The target was the toxin component of a Fic family toxin-antitoxin system from Streptomyces.

Target sequence: MFLQIDVPWLLRIAHAELPGDPEVVDWGPLEAARSRHCYQVMDTPVYDQPHHRAAALLQTLIRLPALEHSNEIFAAAVAAAYLHASGLRVSVSTKEVGDLLEQVAAGQLDFRQTAAVMLEWTL

Its site spanned helices and loops, combining hydrophobic side chains, several arginines and an acidic edge. An 80-residue minibinder faced it with its third and fourth helices.

Starting binder sequence: SKLEELKKKLEEILESKDYSNRDEILDFFDKYPSFFSSFRSALDSDGGPYDPNSKEDVSLFREELELFLDVVKDFIDLNS

The two are predicted to dock like this:
């Protein structure tokens, strides 16, 4: 059974990880990320691996800004925290994070490609 | 197939940028209850009646449609 997170968990990550503790300006993206990562069709999870769920969280929070600032850093922090809370070791450089965030924000990666990078963070 | 039809419809709506007929859009998606039920629950939690002249309401609805398209695309991709 995979870790399921909620909006309070997302807010704890924002508070702990982000400079300036940015305010929430749009609550919709937080609920969208929560809903997507654990989404089920006929009682079957659409995202059935931790790195798939991390990718779903990351993509949603980059595309749909929830915070007044630092939304890309927030998305990366959430994805890394999700992988760690799922029992995986996370090892990734600042450059690798920045490259991924730029590619996702530019729409250059599809879901499978984003999820593959999340898996690489755990290898 | 029904999933490809759903995907195509979502893409058409988002490309058109016409969100004025939310009820008509939702009636179409009610034909896909296996995918739509979680999406419908998210919409129902938005609070209050939909106003197509409100930029905030339109933006939230567009965001929910984008989420739904992402899930449909991922489901098709991950099960192919």
């Amino acid at each position: 059974m995979f870790l399921q997170i909620d909006v309070p968990w997302l807010l704890r990550i924002a508070h702990a990880e982000l400079p300036g503790d940015p305010e929430v300006v749009d609550w919709g993206p937080l609920e969208a990320a929560r809903s997507r990562h654990c989404y089920q069709v006929m009682d079957t999870p659409v995202y059935d691996q931790p790195h798939h769920r991390a990718a779903a969280l990351l993509q949603t929070l980059i595309r749909l800004p929830a915070l007044e600032h630092s939304n890309e850093i927030f998305a990366a922090a959430v994805a890394a925290a999700y992988l760690h809370a799922s029992g995986l070791r996370v090892s990734v450089s600042t450059k690798e994070v920045g490259d991924l965030l730029e590619q996702v924000a530019a729409g250059q990666l599809d879901f499978r490609q984003t999820a593959a990078v999340m898996l690489e963070w755990t290898l | 197939s029904k999933l490809e039809e759903l995907k195509k419809k979502l893409e058409e709506i988002l490309e058109s940028k016409d969100y004025s007929n939310r009820d008509e859009i939702l009636d179409f998606f009610d034909k896909y209850p296996s995918f739509f039920s979680s999406f419908r629950s998210a919409l129902d939690s938005d609070g209050g009646p939909y106003d197509p002249n409100s930029k905030e309401d339109v933006s939230l609805f567009r965001e929910e449609l984008e989420l739904f398209l992402d899930v449909v695309k991922d489901f098709i991709d991950l099960n192919s």

All structures and outcomes here were computed, and none was confirmed by experiment.

## Design 1: positions 63 and 71

Two swaps were made in the binder's fourth helix: glutamate 63 to serine and valine 71 to leucine. Glu63 had sat near the like charge of target Asp26, and Val71 had rested against target Tyr39.

Predicted binding stayed about where it was, so the starting binder remained the current lead. Ser63 had no stable partner, while Leu71 reached target Arg36 and Tyr47 as well as Tyr39. Binder Phe39 gained a backbone hydrogen bond to target Tyr39, but binder Leu67 lost target Ala32. The gains and losses may have cancelled.

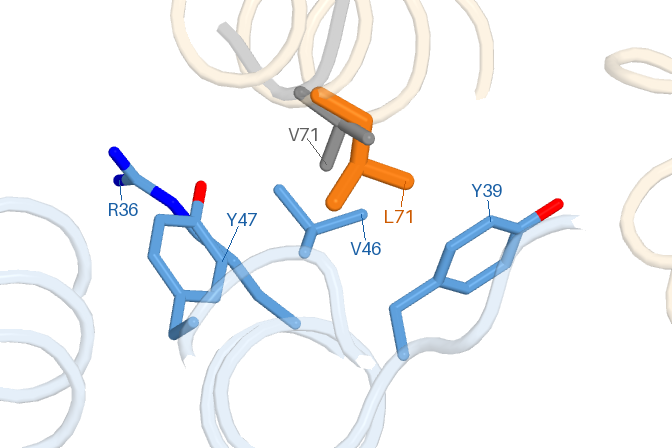
Valine 71 to leucine, with the old side chain gray, the new one orange, and target Arg36, Tyr39, Val46 and Tyr47 blue. Dashes in these pictures mark polar contacts in a single prediction; the text follows the consensus of the predictions, so the two can differ.

## Design 2: positions 36 and 77

This design changed phenylalanine 36 to isoleucine and aspartate 77 to glutamate. Phe36, in the third helix, had only grazed target Tyr39. Asp77, near the binder's end, had held target Arg112 through packing, a salt bridge and a backbone hydrogen bond.

The target was predicted to find this an essentially unchanged partner, and neither swap was kept. Ile36 made no lasting contact. Glu77 preserved the salt bridge and hydrogen bond, which may explain the tolerance, but approached the like charge of target Asp110. Binder Ser34 and Phe35 added contacts with target Met42.

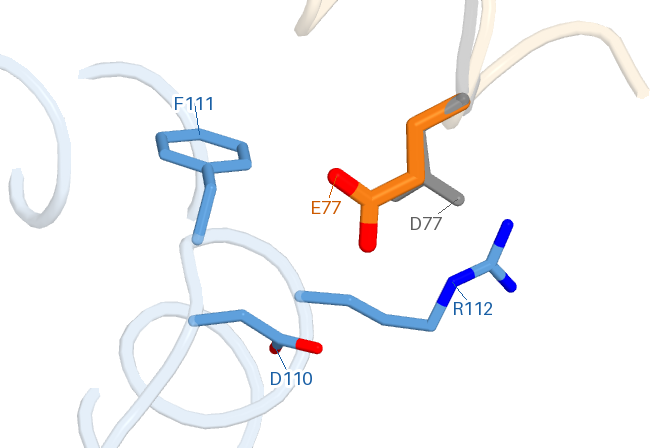
Aspartate 77 to glutamate, beside target Asp110, Phe111 and Arg112.

## Design 3: positions 66 and 74

The swaps were glutamate 66 to glutamine and aspartate 74 to glutamate, both in the fourth helix. Glu66 had brushed target Leu64. Asp74 had formed a salt bridge with target Arg36, hydrogen-bonded to target Tyr47, and lain against that ring and target Phe111.

The binder carrying this pair fell far short of the current lead in predicted binding. It could not be placed reliably on the target, so its contacts were unknown. Glutamate keeps the charge but adds a methylene, which may have pushed the carboxylate out of a closely fitted site, though a cost from Gln66 could not be excluded.

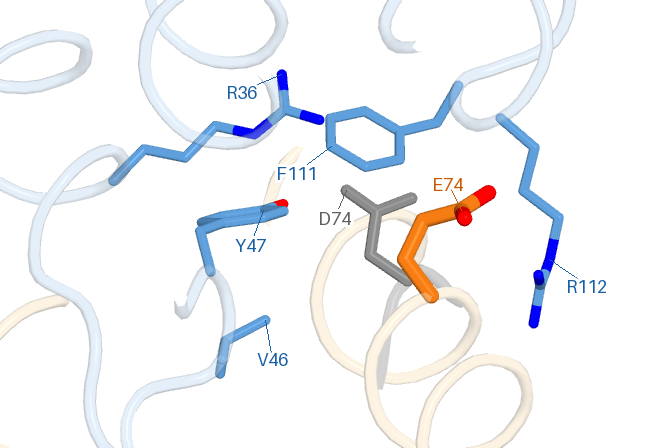
Aspartate 74 to glutamate, among target Arg36, Val46, Tyr47, Phe111 and Arg112.

## Design 4: positions 66 and 74

The same positions took aromatic residues: glutamate 66 to tyrosine, beside target Leu64, and aspartate 74 to phenylalanine, where the acid had met target Arg36, Tyr47 and Phe111.

Modelled binding deteriorated sharply versus the current lead, again without a dependable placement. Phenylalanine can supply neither the salt bridge nor the hydrogen bond. Both designs were consistent with a need for a short acid at 74, although both also removed Glu66.

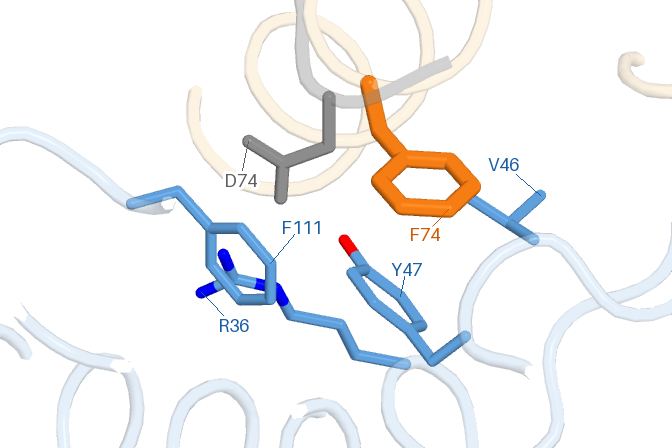
Aspartate 74 to phenylalanine, laid onto the earlier design's pose, with target Arg36, Val46, Tyr47 and Phe111.

## Design 5: positions 34 and 67

This design changed serine 34 to aspartate in the third helix and leucine 67 to alanine in the fourth. Ser34 had touched target Met42, and Leu67 had pressed against target Ala32 and Arg36.

Predicted binding went up by a large margin, and the design became the current lead. Asp34 still met target Met42, while Ala67 touched only target Ala32. Binder Ser38 gained a hydrogen bond to the backbone of target Gln40, binder Phe39 a backbone hydrogen bond to target Tyr39, and binder Glu63 a contact with target Gly28. A smaller residue at 67 may have let both helices settle against the target, but neither swap was tested alone.

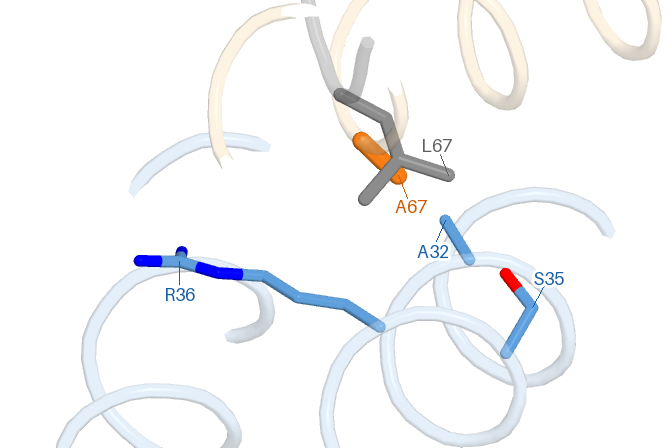
Leucine 67 to alanine, facing target Ala32, Ser35 and Arg36.

## Design 6: positions 34 and 38

Both swaps lay in the third helix: aspartate 34 to methionine and serine 38 to leucine. Asp34 had rested on target Met42. Ser38 had touched target Tyr39 and bonded to the backbone of target Gln40.

The target was predicted to find this a far looser partner, and the swaps were dropped. Met34 only skimmed target Val41, and Leu38 hardly reached target Tyr39. Hydrogen bonds to target Tyr39 and Ser35 disappeared, as did packing against target Leu64. Leucine lacks serine's hydroxyl, and the two bulkier residues may have held the helix away from the target loop.

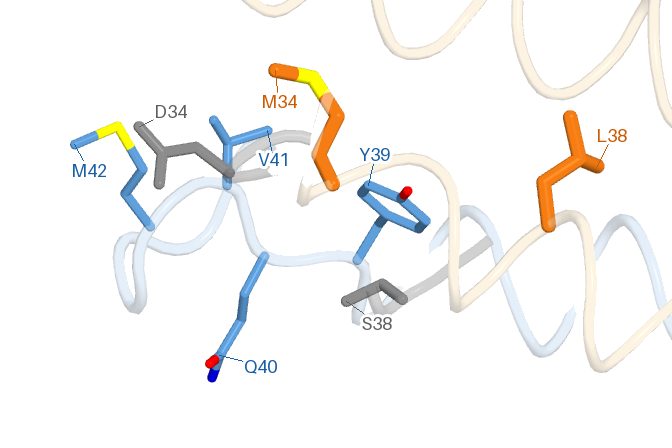
Aspartate 34 to methionine and serine 38 to leucine, along target Tyr39, Gln40, Val41 and Met42.

## Design 7: positions 59 and 75

The fourth helix received serine 59 to glutamine and phenylalanine 75 to serine. Ser59 had made glancing contact with target Asp26, while Phe75 had covered target Val41 and Val46.

This binder greatly underperformed the current lead in computed binding. Gln59 remained marginal, and Ser75 scarcely met target Val46. Packing was also lost between binder Glu66 and target Leu64, and between binder Asp77 and target Arg112. The likeliest cause was that a small polar residue could not cover the two hydrophobic valines.

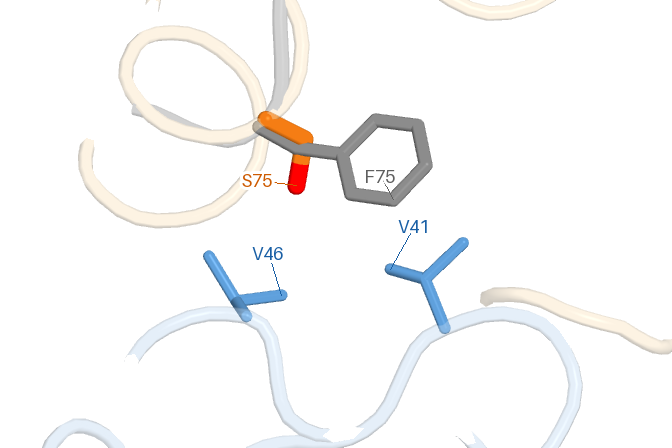
Phenylalanine 75 to serine, opposite target Val41 and Val46.

## Design 8: positions 34 and 75

This design changed aspartate 34 to leucine and phenylalanine 75 to leucine. The aspartate had contacted target Met42, and the ring had spanned target Val41 and Val46.

Predicted binding declined steeply against the current lead. Leu34 kept its partner, but Leu75 reached only target Val46, and a new contact between binder Val71 and target Tyr47 did not compensate. Position 75 may need a ring's reach as well as its hydrophobicity, though bulk at 34 could also have hurt.

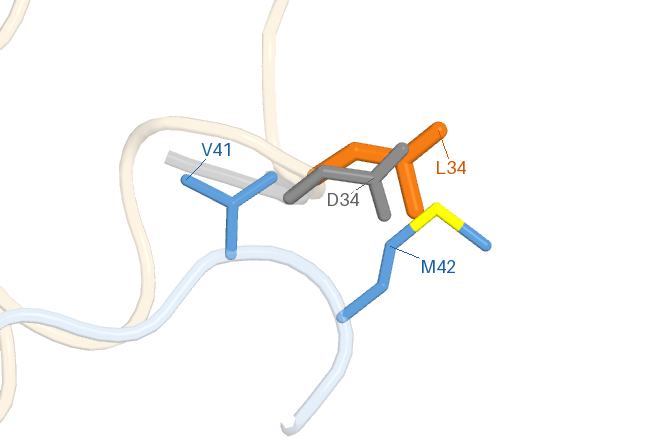
Aspartate 34 to leucine, near target Val41 and Met42.

## Design 9: positions 34 and 64

The swaps were aspartate 34 to alanine and glutamate 64 to isoleucine. Asp34 had leaned on target Met42. Glu64, in the fourth helix, had hydrogen-bonded to target Ser35 while lying near the like charge of target Glu31.

Expected binding stayed roughly level, and the current lead was retained. Ala34 still touched target Met42, and Ile64 lay against target Glu31 and Ala32. New packing and relief of repulsion may have offset the lost hydrogen bond. The result also suggested that position 34 did not require a charge.

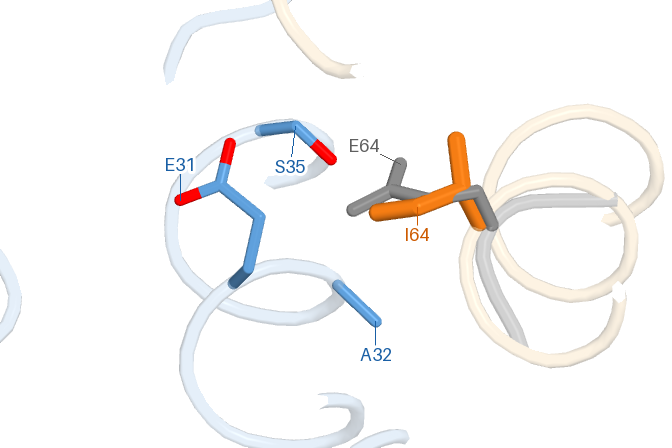
Glutamate 64 to isoleucine, with target Glu31, Ala32 and Ser35.

## Design 10: positions 35 and 63

This design combined phenylalanine 35 to glutamate with glutamate 63 to aspartate. Phe35, in the third helix, had packed against target Val41 and made a backbone hydrogen bond to target Tyr39. Glu63 had touched target Gly28, Pro29 and Leu64, close to target Asp26.

The target was expected to hold this partner much more loosely, and it was set aside. Glu35 lost both of phenylalanine's contacts and met target Met42, which binder Asp34 no longer touched. Asp63 lost target Pro29 without escaping the like charge. Putting an acid beside a hydrophobic patch was a plausible cost, but either swap could have contributed.

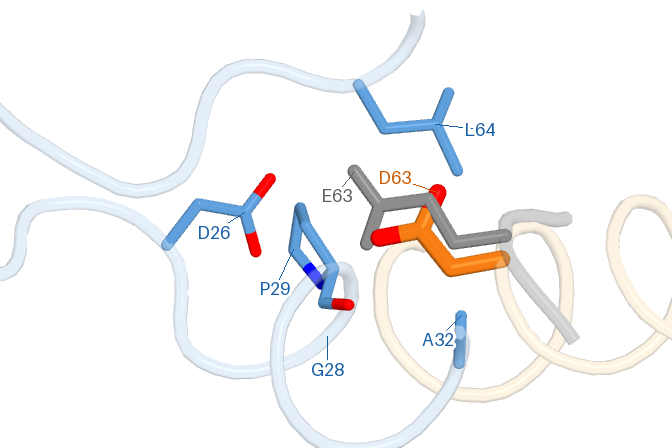
Glutamate 63 to aspartate, with target Asp26, Gly28, Pro29, Ala32 and Leu64.

## Design 11: positions 39 and 68

The swaps were phenylalanine 39 to histidine and phenylalanine 68 to aspartate. These binder rings, one from each contacting helix, had both lain against target Tyr39, and Phe39 had also made a backbone hydrogen bond to it.

The resulting binder trailed far behind the current lead in modelled binding. Neither new residue kept a consistent contact, and binder Glu64 lost its hydrogen bond to target Ser35. The more polar pair probably dismantled a hydrophobic seat for the target's tyrosine.

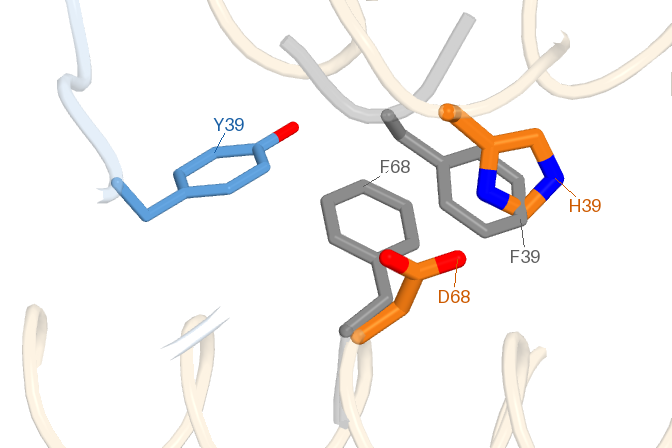
Phenylalanine 39 to histidine and phenylalanine 68 to aspartate, around target Tyr39.

## Design 12: positions 63 and 75

This design changed glutamate 63 to serine and phenylalanine 75 to tyrosine. Glu63 had lain on target Gly28, Pro29 and Leu64, near the acidic target Asp26. Phe75 had covered target Val41 and Val46.

Predicted binding improved, and this design became the current lead. Ser63 kept target Gly28 and Pro29, and Tyr75 kept both valines. Binder Arg62 gained a salt bridge with target Asp26, and binder Leu60 met target Glu31. Removing an acid may have eased the approach to this acidic edge. However, the same serine had brought no net gain in design 1, so any benefit appeared to depend on the surrounding residues.

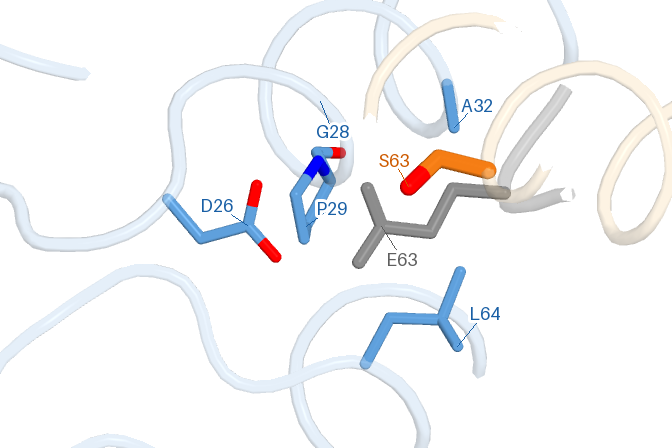
Glutamate 63 to serine, with target Asp26, Gly28, Pro29, Ala32 and Leu64.

## Design 13: positions 64 and 77

The swaps were glutamate 64 to lysine and aspartate 77 to tyrosine. Glu64 had touched target Glu31 and bonded to target Ser35, and Asp77 had paired with target Arg112.

Computed binding went down, and neither swap was kept. Lys64 touched target Glu31 without forming a salt bridge and lost the hydrogen bond. Tyr77 lay against target Phe111 and Arg112 but gave up both polar links to the arginine, while packing shifted elsewhere. Since position 64 had tolerated losing its hydrogen bond before, the missing acid at 77 was the more likely cost.

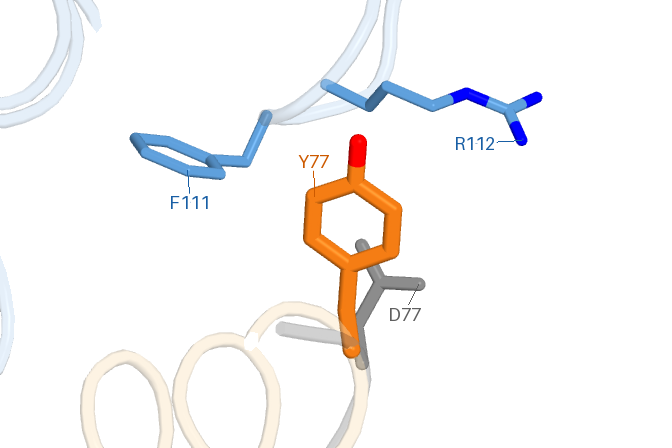
Aspartate 77 to tyrosine, beside target Phe111 and Arg112.

## Design 14: positions 64 and 75

This design changed glutamate 64 to serine and returned tyrosine 75 to phenylalanine. Glu64 had contacted target Glu31 and Ser35, and Tyr75 had spanned target Val41 and Val46.

The target was predicted to find this much the same partner, so the current lead stood. Ser64 had no regular contact, and Phe75 covered both valines, although binder Val71 lost target Val46. The tyrosine hydroxyl thus seemed dispensable, pointing indirectly to Ser63 as the source of the gain in design 12.

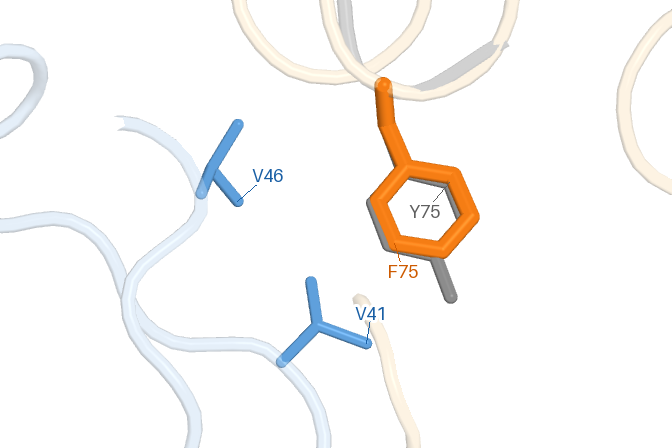
Tyrosine 75 to phenylalanine, against target Val41 and Val46.

## Design 15: positions 60 and 77

The fourth helix took leucine 60 to isoleucine and aspartate 77 to glutamate. Leu60 had rested on target Glu31, and Asp77 had engaged target Arg112.

Modelled binding held about steady, and the swaps were not carried forward. Ile60 moved to target Gly28. Glu77 kept every link to the arginine but again neared target Asp110. New hydrogen bonds joined binder Asp34 to target Met42, backbone to backbone, and binder Ser45 to target Arg34, while binder Ser63 lost target Pro29. Either acid seemed to serve at 77, perhaps because arginine is flexible enough to accommodate both.

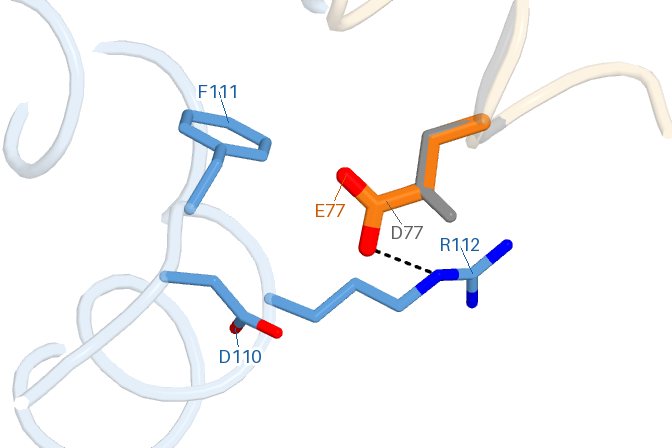
Aspartate 77 to glutamate, with target Asp110, Phe111 and Arg112.

## Design 16: positions 59 and 63

The swaps were serine 59 to threonine and serine 63 to tyrosine. In the current lead, Ser59 had hydrogen-bonded to target Asp26, and Ser63 had sat against target Gly28 and Pro29.

This binder underperformed the current lead in predicted binding and was not kept. Tyr63 bonded to target Asp26 and packed more widely, but Thr59 lost its hydrogen bond and binder Arg62 its salt bridge. Binder Leu60 and Phe39 also lost packing. The large ring may have made its own contacts at its neighbours' expense, though threonine's added methyl could have played a part.

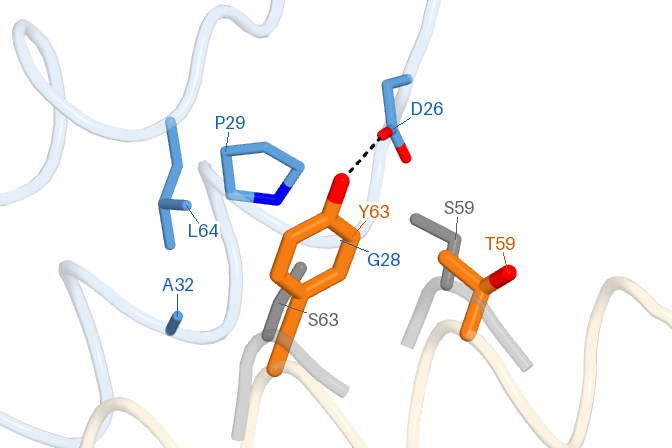
Serine 63 to tyrosine and serine 59 to threonine, with target Asp26, Gly28, Pro29, Ala32 and Leu64.

## The overall lead and the target's preferences

Design 12 was the best overall, with far better predicted binding than the start and a confidently modelled interface. It carried serine 34 to aspartate, glutamate 63 to serine, leucine 67 to alanine and phenylalanine 75 to tyrosine.

Final binder sequence: SKLEELKKKLEEILESKDYSNRDEILDFFDKYPDFFSSFRSALDSDGGPYDPNSKEDVSLFRSELEAFLDVVKDYIDLNS

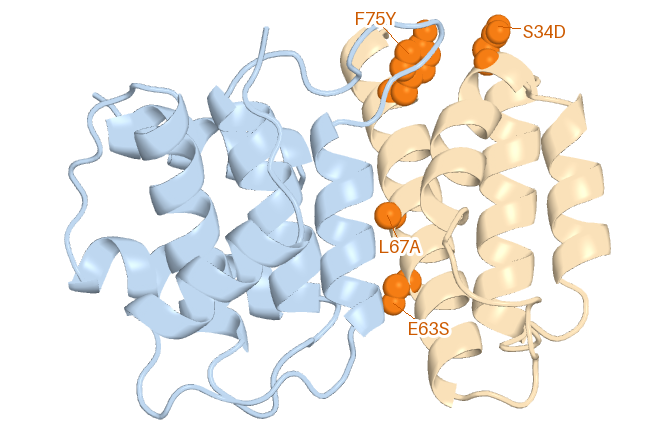
The whole final complex, with the target pale blue, the binder pale orange and the side chains that differ from the start as orange spheres.

Because swaps came in pairs, preferences at single positions remained inferences. The predictions favored aromatic residues against the target's hydrophobic loop: binder Phe35 on target Val41, binder Phe39 and Phe68 around target Tyr39, and phenylalanine or tyrosine at 75 across target Val41 and Val46. They also favored acids facing the arginines, with aspartate at 74 for target Arg36 and either acid at 77 for target Arg112. Binder Asp70 bridged target Arg36 and Arg63 but was never varied.

Elsewhere on the binder, the predictions leaned toward small side chains: alanine at 67, serine at 38, 59 and 63, and aspartate or alanine at 34. Position 64 accepted glutamate, isoleucine or serine. The changes they disfavored were replacing the interface rings with smaller or more polar residues, lengthening Asp74, removing the acid at 74 or 77, and adding bulk at 34, 38 or 63. An acid at 63, next to target Asp26, also appeared best avoided.